# A nanobody against the strand and helix surface of ArsD

The binder covers a surface of the arsenical resistance operon transcriptional repressor ArsD, from Lentisphaerota, where strands meet a helix and the loop that follows it. Hydrophobic side chains lie there among acidic ones.

The target sequence is: MKTLKIYDPPMCCSTGVCGPSVNSELVSFAGTVNGLKKAGINVERYNLSQQPQAFVMNPEVQRFLKEKGQQGLPIIFFNDDVAFEGRYPSRQELLDIVNIDSFPSENCKCKEGSKCCSGN

The starting binder, a 125-residue nanobody, is: QVQLVESGGGSVQAGGSLRLSCAASGTHSRLFTMGWFRQAPGKEREGVAALYTRNGKPYYADSVKGRFTVSLDNAKNTVYLQMNSLKPEDTALYYCAAAKPYHDDVFEPENYDYWGQGTQVTVSA

Predicted structure:
Amino acid sequence: MKTLKIYDPPMCCSTGVCGPSVNSELVSFAGTVNGLKKAGINVERYNLSQQPQAFVMNPEVQRFLKEKGQQGLPIIFFNDDVAFEGRYPSRQELLDIVNIDSFPSENCKCKEGSKCCSGN
Amino acid sequence: QVQLVESGGGSVQAGGSLRLSCAASGTHSRLFTMGWFRQAPGKEREGVAALYTRNGKPYYADSVKGRFTVSLDNAKNTVYLQMNSLKPEDTALYYCAAAKPYHDDVFEPENYDYWGQGTQVTVSA
Repeated sequence: MKTLKIYDPPMCCSTGVCGPSVNSELVSFAGTVNGLKKAGINVERYNLSQQPQAFVMNPEVQRFLKEKGQQGLPIIFFNDDVAFEGRYPSRQELLDIVNIDSFPSENCKCKEGSKCCSGN
Repeated sequence: QVQLVESGGGSVQAGGSLRLSCAASGTHSRLFTMGWFRQAPGKEREGVAALYTRNGKPYYADSVKGRFTVSLDNAKNTVYLQMNSLKPEDTALYYCAAAKPYHDDVFEPENYDYWGQGTQVTVSA
């Protein structure tokens, strides 16, 4: 089963989208997460102000907070591996991560001169 | 406290082969990316080969593609670099590197959290 665990910094709601003034990055992330839920991904999302017990109960999150402080949040896990730290991933990055266990296709499609293209 | 320990460096004639190993220890979670960088005297550190540990998908610099192979033994938390058809320009200090989180640019050194001390590879003409 594919599981995404999201540990947000302090915020006023559990979805990261609060009130009329919106952070477009958080709105895009919330939309992508909702799409993943509907596609059958198990999603757990917590923030430090509303679900502090979830942070206490996860030893990896506690080690992360000791090392980086709450300013290092968010921390996001895919199937208990750390996938992202200190930023919200793009939609494409989330799709890449939830499909990472699939063997990738052979040909690289990159702009000329991209280092990623030379890696495969 | 994550430690990366490289081994397998040494001297070889051009056309020869070497196999580098990098063992990771002291981690409580999987390292998402492991890879190899190298630095020749007077040059900047450059990416050589890397992979994502979950799927083993490899990435190579153009200068080594077809000659080098990166692979992973997940059970030992060990990444290998098989270097074939070595050239004098491959002479460098080779570093193992690892990143806990995912990054899409596997050859950006700033994306890596942990570094080994390096192992010397010398290729004589």

Numbering runs sequentially along each chain and follows no antibody scheme. All structures and outcomes are computed, and none has been confirmed by experiment. Each variant is compared with the parent sequence, the best design so far, and its mutations are carried forward only where stated.

## The three binding loops

F32->W enlarges a CDR1 side chain that rests against target A83, I97 and I100. In this mutant, predicted target binding is roughly preserved. The binder shifts, and its tryptophan gains target D81 and V82 while losing I100, an exchange that may balance out. The parent sequence keeps F32.

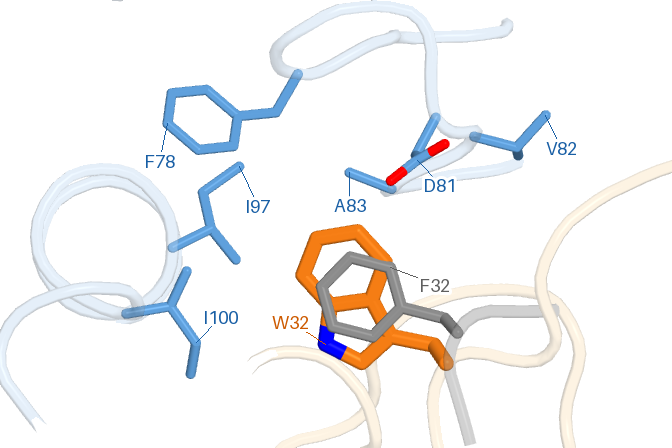
F32->W near target D81, V82, A83, I97 and I100, with the old side chain gray, the new one orange and target residues blue. Each close-up shows one of several predicted models, with close polar atoms joined by dashes; the description keeps to bonds found in a majority of the models.

T53->V replaces a hydroxyl with a methyl at a CDR2 position that has no lasting target contact. In silico, it should lower affinity. The variant cannot be placed reliably on the target, and the contacts do not explain why.

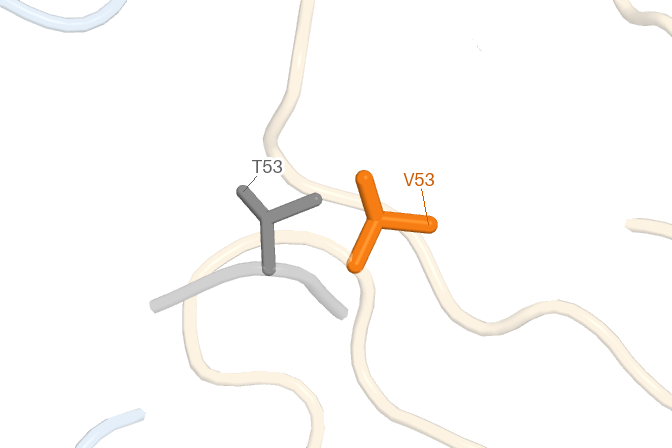
T53->V, with no target residue near enough to draw.

H103->W enlarges a CDR3 residue that also lacks a steady partner. The mutation is a large predicted loss for binding, and leaves the binding orientation uncertain. The bigger ring may be hard to accommodate with the surrounding loops as they stand.

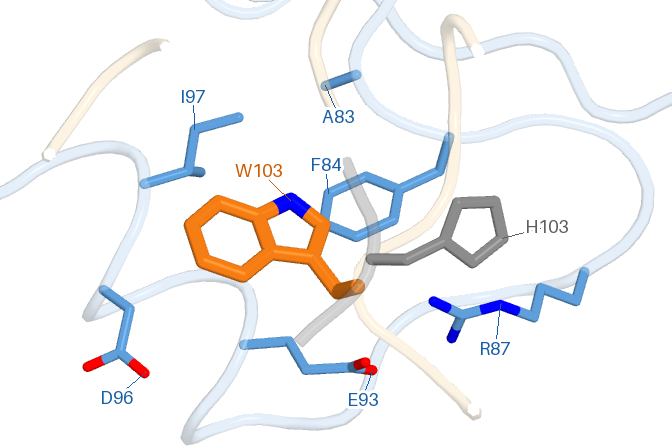
H103->W with target F84, R87, E93 and D96.

R54->Y removes a CDR2 arginine that lies against target F78 and I100 and forms salt bridges with target D81 and D101. It probably leaves the modelled binder holding the target less tightly. Tyrosine keeps the packing and hydrogen-bonds to target N79, but this apparently cannot replace a positive charge between acidic groups.

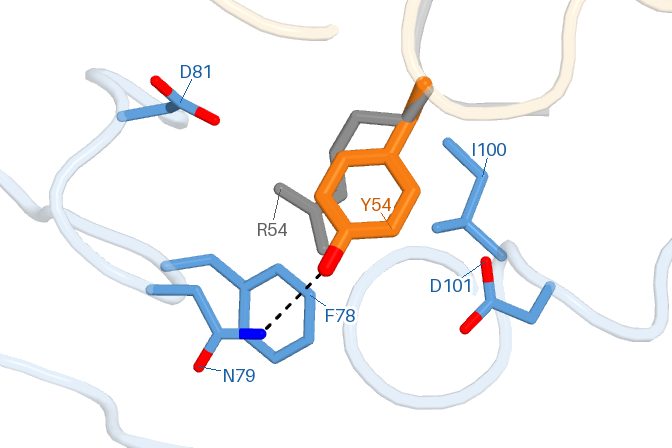
R54->Y among target F78, N79, D81, I100 and D101.

S29->K, Y52->I and P101->H alter all three loops. In the parent sequence, S29 grazes target E60, Y52 leans on target I100, and P101 meets target F84 and E85. In the prediction, this variant seems to bind less strongly than the parent sequence. No dependable complex emerges, and no single mutation can be blamed.

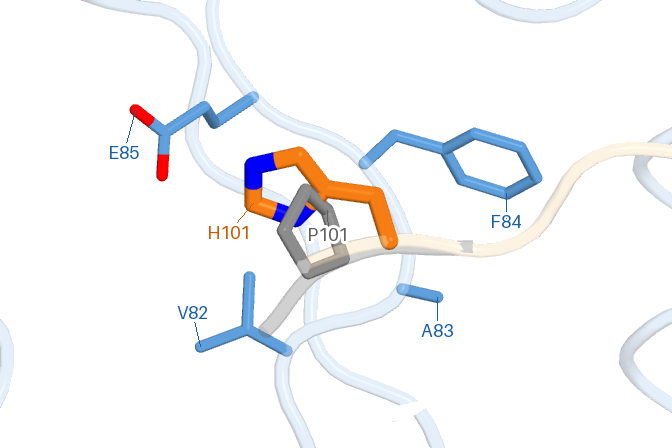
P101->H beside target V82, A83, F84 and E85.

## The strand and its neighbouring helix

D104->L removes a CDR3 negative charge that sits close to another on target E93. The mutant's computed target binding is diminished, and its placement is unresolved. Any relief from repulsion may be outweighed by putting a bulky hydrophobic group beside a charged surface.

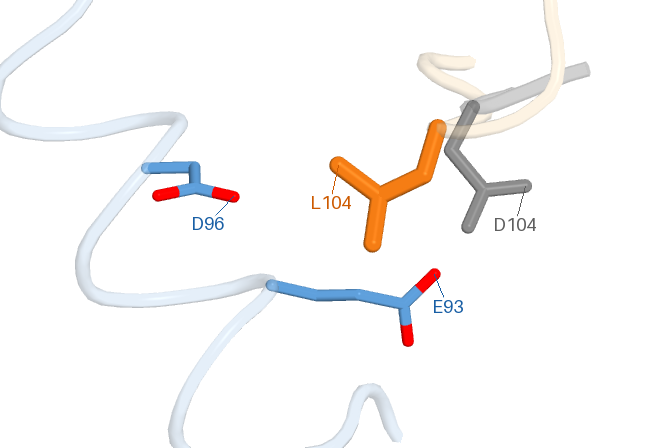
D104->L near target E93 and D96.

F32->W, P101->L and H103->W come together. Beforehand, binder F32 touches target A83, I97 and I100, binder P101 touches target F84 and E85, and binder H103 has no regular contact. In silico, the combination should raise affinity, and it becomes the parent sequence.

The binder settles differently, giving up the contact between its H28 and target R63. Its W32 retains the phenylalanine's partners, adds target V82 and hydrogen-bonds to that residue's backbone. Its L101 lies along the target strand from V82 to E85, and its W103 rests on target R87. Since neither tryptophan helps alone, the mutations may depend on one another, although the leucine's own contribution is not isolated.

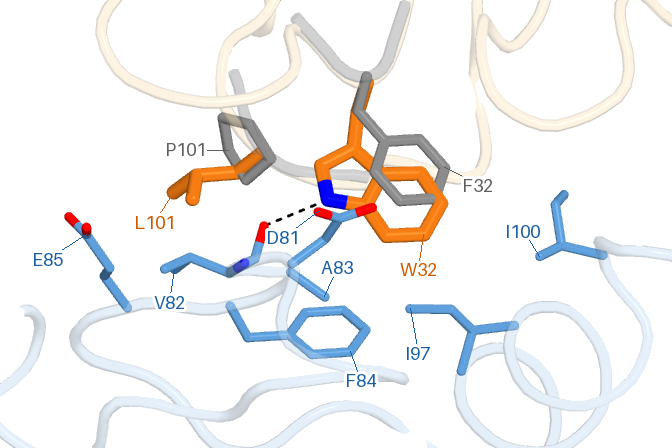
F32->W and P101->L against target D81 to E85, I97 and I100, with the old binder superimposed on the new pose.

Y102->K replaces a CDR3 ring that nestles against target A83, F84, E93 and I97, at a position whose backbone hydrogen-bonds to target R87 and to the backbone of target A83. The mutation is a large computed loss for binding. No convincing arrangement remains, plausibly because a flexible, charged chain fills this largely hydrophobic site poorly.

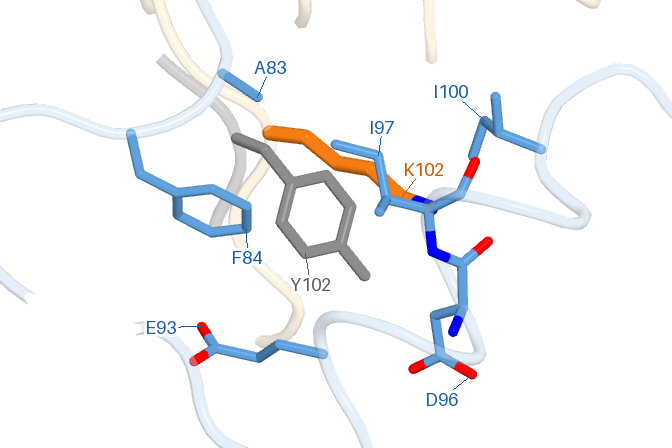
Y102->K near target A83, F84, E93 and I97, with the variant superimposed on the earlier pose.

Y102->F keeps the ring that makes those same contacts and removes only its hydroxyl. It probably leaves the modelled binder attached far less tightly, and no reliable complex is found. The hydroxyl thus appears to matter, although the tyrosine's hydrogen bonds, made through its backbone, do not explain why.

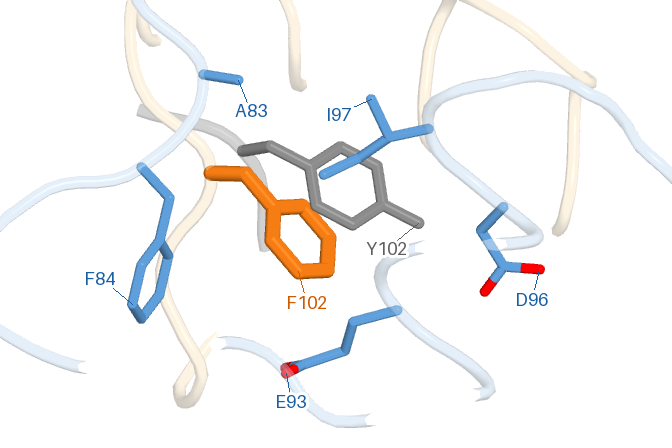
Y102->F among target A83, F84, E93, D96 and I97.

W103->Q exchanges the binder ring lying on target R87 for a smaller polar group. The variant seems, by prediction, to bind less strongly than the parent sequence. Glutamine finds no steady partner, and binder R54 loses target I100, although binder Y102 gains target D96. A broad aromatic face against arginine is probably useful in this orientation.

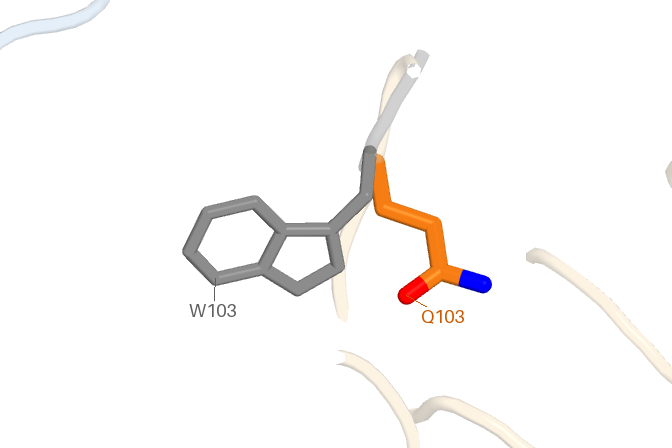
W103->Q, with the old binder superimposed on the new pose and no target residue near enough to draw.

## Where CDR1 and CDR2 meet the target

S29->F, R30->N and W32->F all fall in CDR1. Binder S29 skims target E60, binder R30 forms a salt bridge with target D81, and binder W32 hydrogen-bonds to the strand while covering the hydrophobic patch. Predicted target binding is greatly diminished in this mutant, which has no well-defined placement. Losing the salt bridge and hydrogen bond could contribute, but the effects cannot be separated.

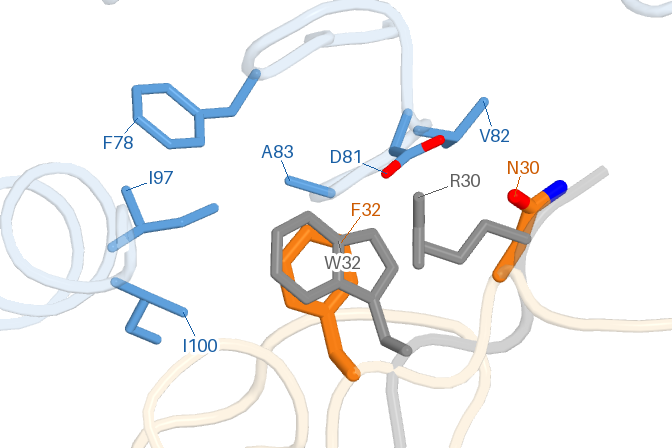
W32->F and R30->N with target D81, V82, A83, I97 and I100.

S29->K, R30->E and N55->S change the same partners of target E60 and D81, along with a CDR2 asparagine that touches target I100 and hydrogen-bonds to its backbone. In silico, they should lower affinity sharply. The complex is too uncertain to interpret. An acid facing target D81 is a plausible cause, though the other mutations may share responsibility.

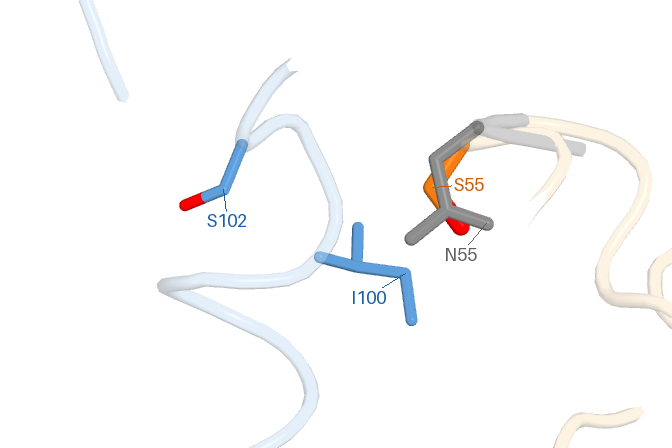
N55->S near target I100 and S102, with the variant superimposed on the earlier pose.

Y52->N shortens the CDR2 side chain that leans on target I100. It is a large predicted loss for binding. Asparagine makes no lasting contact, the binder moves, and its W32 also loses target I100. The tyrosine may both cover this hydrophobic residue and help position CDR1 against it.

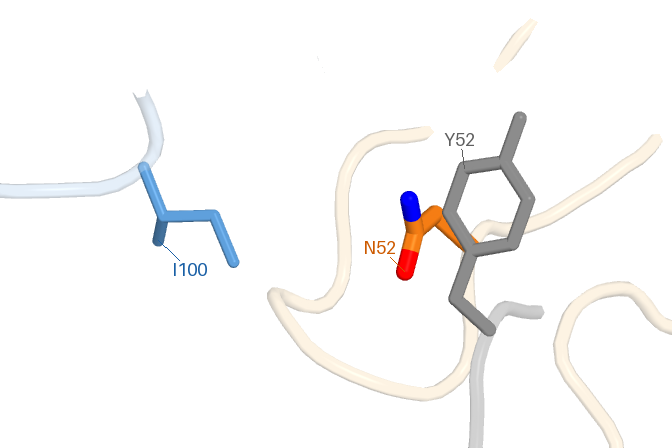
Y52->N beside target I100.

## The charged rim around CDR3

D104->S replaces the binder aspartate that now presses against the like-charged target E93. It probably leaves the modelled binder gripping the target more tightly, and it joins the parent sequence. The orientation adjusts, with serine only brushing target E93. Given the leucine result in the earlier parent sequence, the benefit seems to come from removing the charge while staying small and polar.

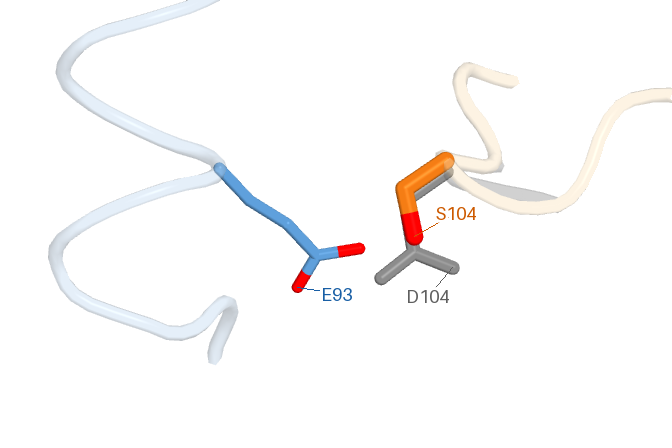
D104->S beside target E93, with the old binder superimposed on the new pose.

W32->F and W103->H restore starting residues, accompanied by K100->R in CDR3. Binder W32 currently touches target F78, A83 and I97 and hydrogen-bonds to the V82 backbone. Binder W103 rests on target R87, and binder K100 pairs with target E85. As modelled, the variant seems to bind less strongly than the parent sequence.

In the shifted complex, binder F32 meets target A83, I97 and I100 without the hydrogen bond, and binder H103 has no steady partner. Binder R100 keeps the salt bridge but approaches target K68. Contacts gained elsewhere, including a salt bridge from binder R30 to target D81, apparently fail to compensate for what the tryptophans supplied.

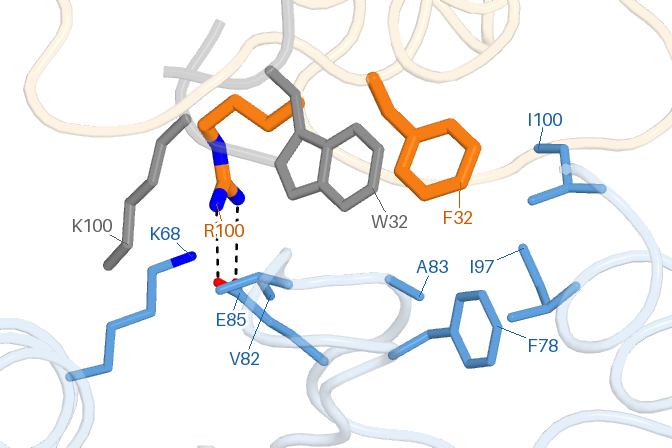
W32->F and K100->R with target K68, V82, A83, E85, I97 and I100.

K100->R alone changes the binder's salt-bridge partner for target E85. The mutant's predicted target binding is enhanced, and it becomes the parent sequence. Arginine keeps the bridge despite lying near the positive target K68. Its broader charged group may pair better with glutamate, though the contacts do not establish this. The preceding loss therefore points to one or both tryptophan reversions.

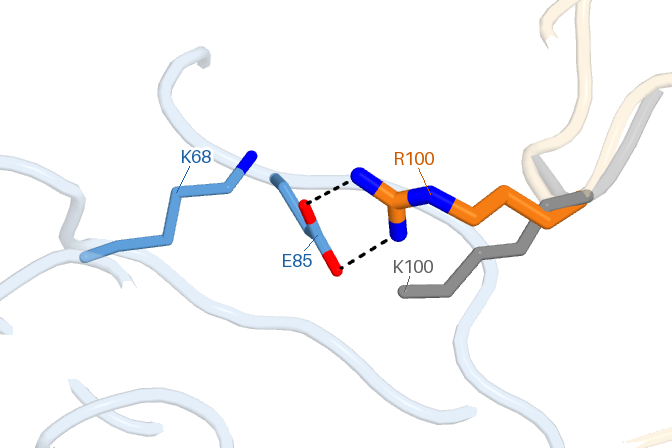
K100->R near target K68 and E85.

## The hydrophobic centre

W32->P, L101->R and Y102->F alter binder residues that converge on target A83. The tryptophan also covers target F78, V82, I97 and I100, the leucine follows the strand, and the tyrosine spans strand and helix. In silico, the combination should greatly lower affinity, and it yields no trustworthy complex. Y102->F is already damaging alone in an earlier parent sequence, while removing the indole and adding a charge may disrupt packing further.

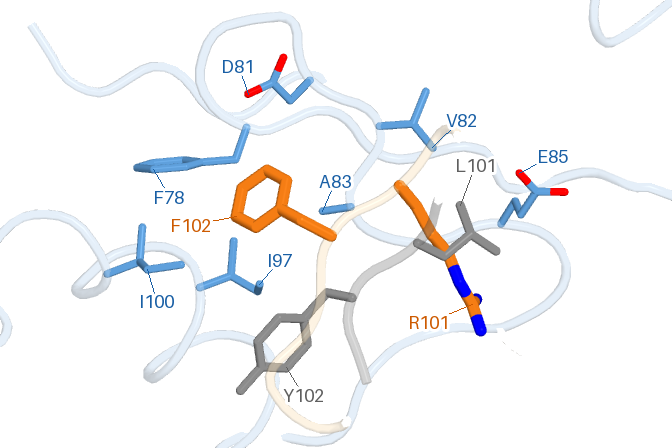
Y102->F and L101->R with target V82, A83, E85 and I97.

## What the surface asks of a binder

The best design carries F32->W, K100->R, P101->L, H103->W and D104->S. Its interface is confidently modelled, and it is predicted to bind far better than the starting nanobody.

Its sequence is: QVQLVESGGGSVQAGGSLRLSCAASGTHSRLWTMGWFRQAPGKEREGVAALYTRNGKPYYADSVKGRFTVSLDNAKNTVYLQMNSLKPEDTALYYCAAARLYWSDVFEPENYDYWGQGTQVTVSA

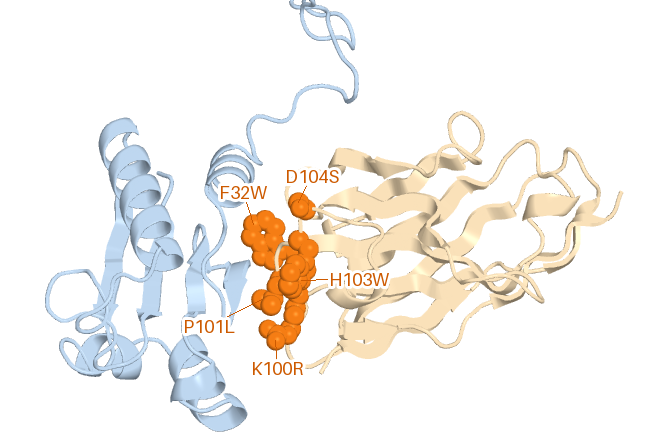
The whole final complex, with the target pale blue, the binder pale orange and side chains that differ from the start as orange spheres.

The predictions favor large hydrophobic side chains over the target's V82 to F84 strand and nearby I97 and I100. Binder W32, Y52, L101 and Y102 provide this cover, while binder W103 lies against target R87. The binder's W32, L101 and W103 are best adopted as a set, and position 102 prefers tyrosine even to phenylalanine.

Around this centre, the predictions favor arginines at binder positions 30, 54 and 100, facing the target acids D81, D101 and E85, although position 30 is never tested alone. They also favor a small, neutral, polar residue at binder position 104, beside target E93. They argue against aspartate or leucine there, against removing the charge at binder position 54, and against trading the aromatic rings at binder positions 52, 102 and 103 for flexible or small polar side chains.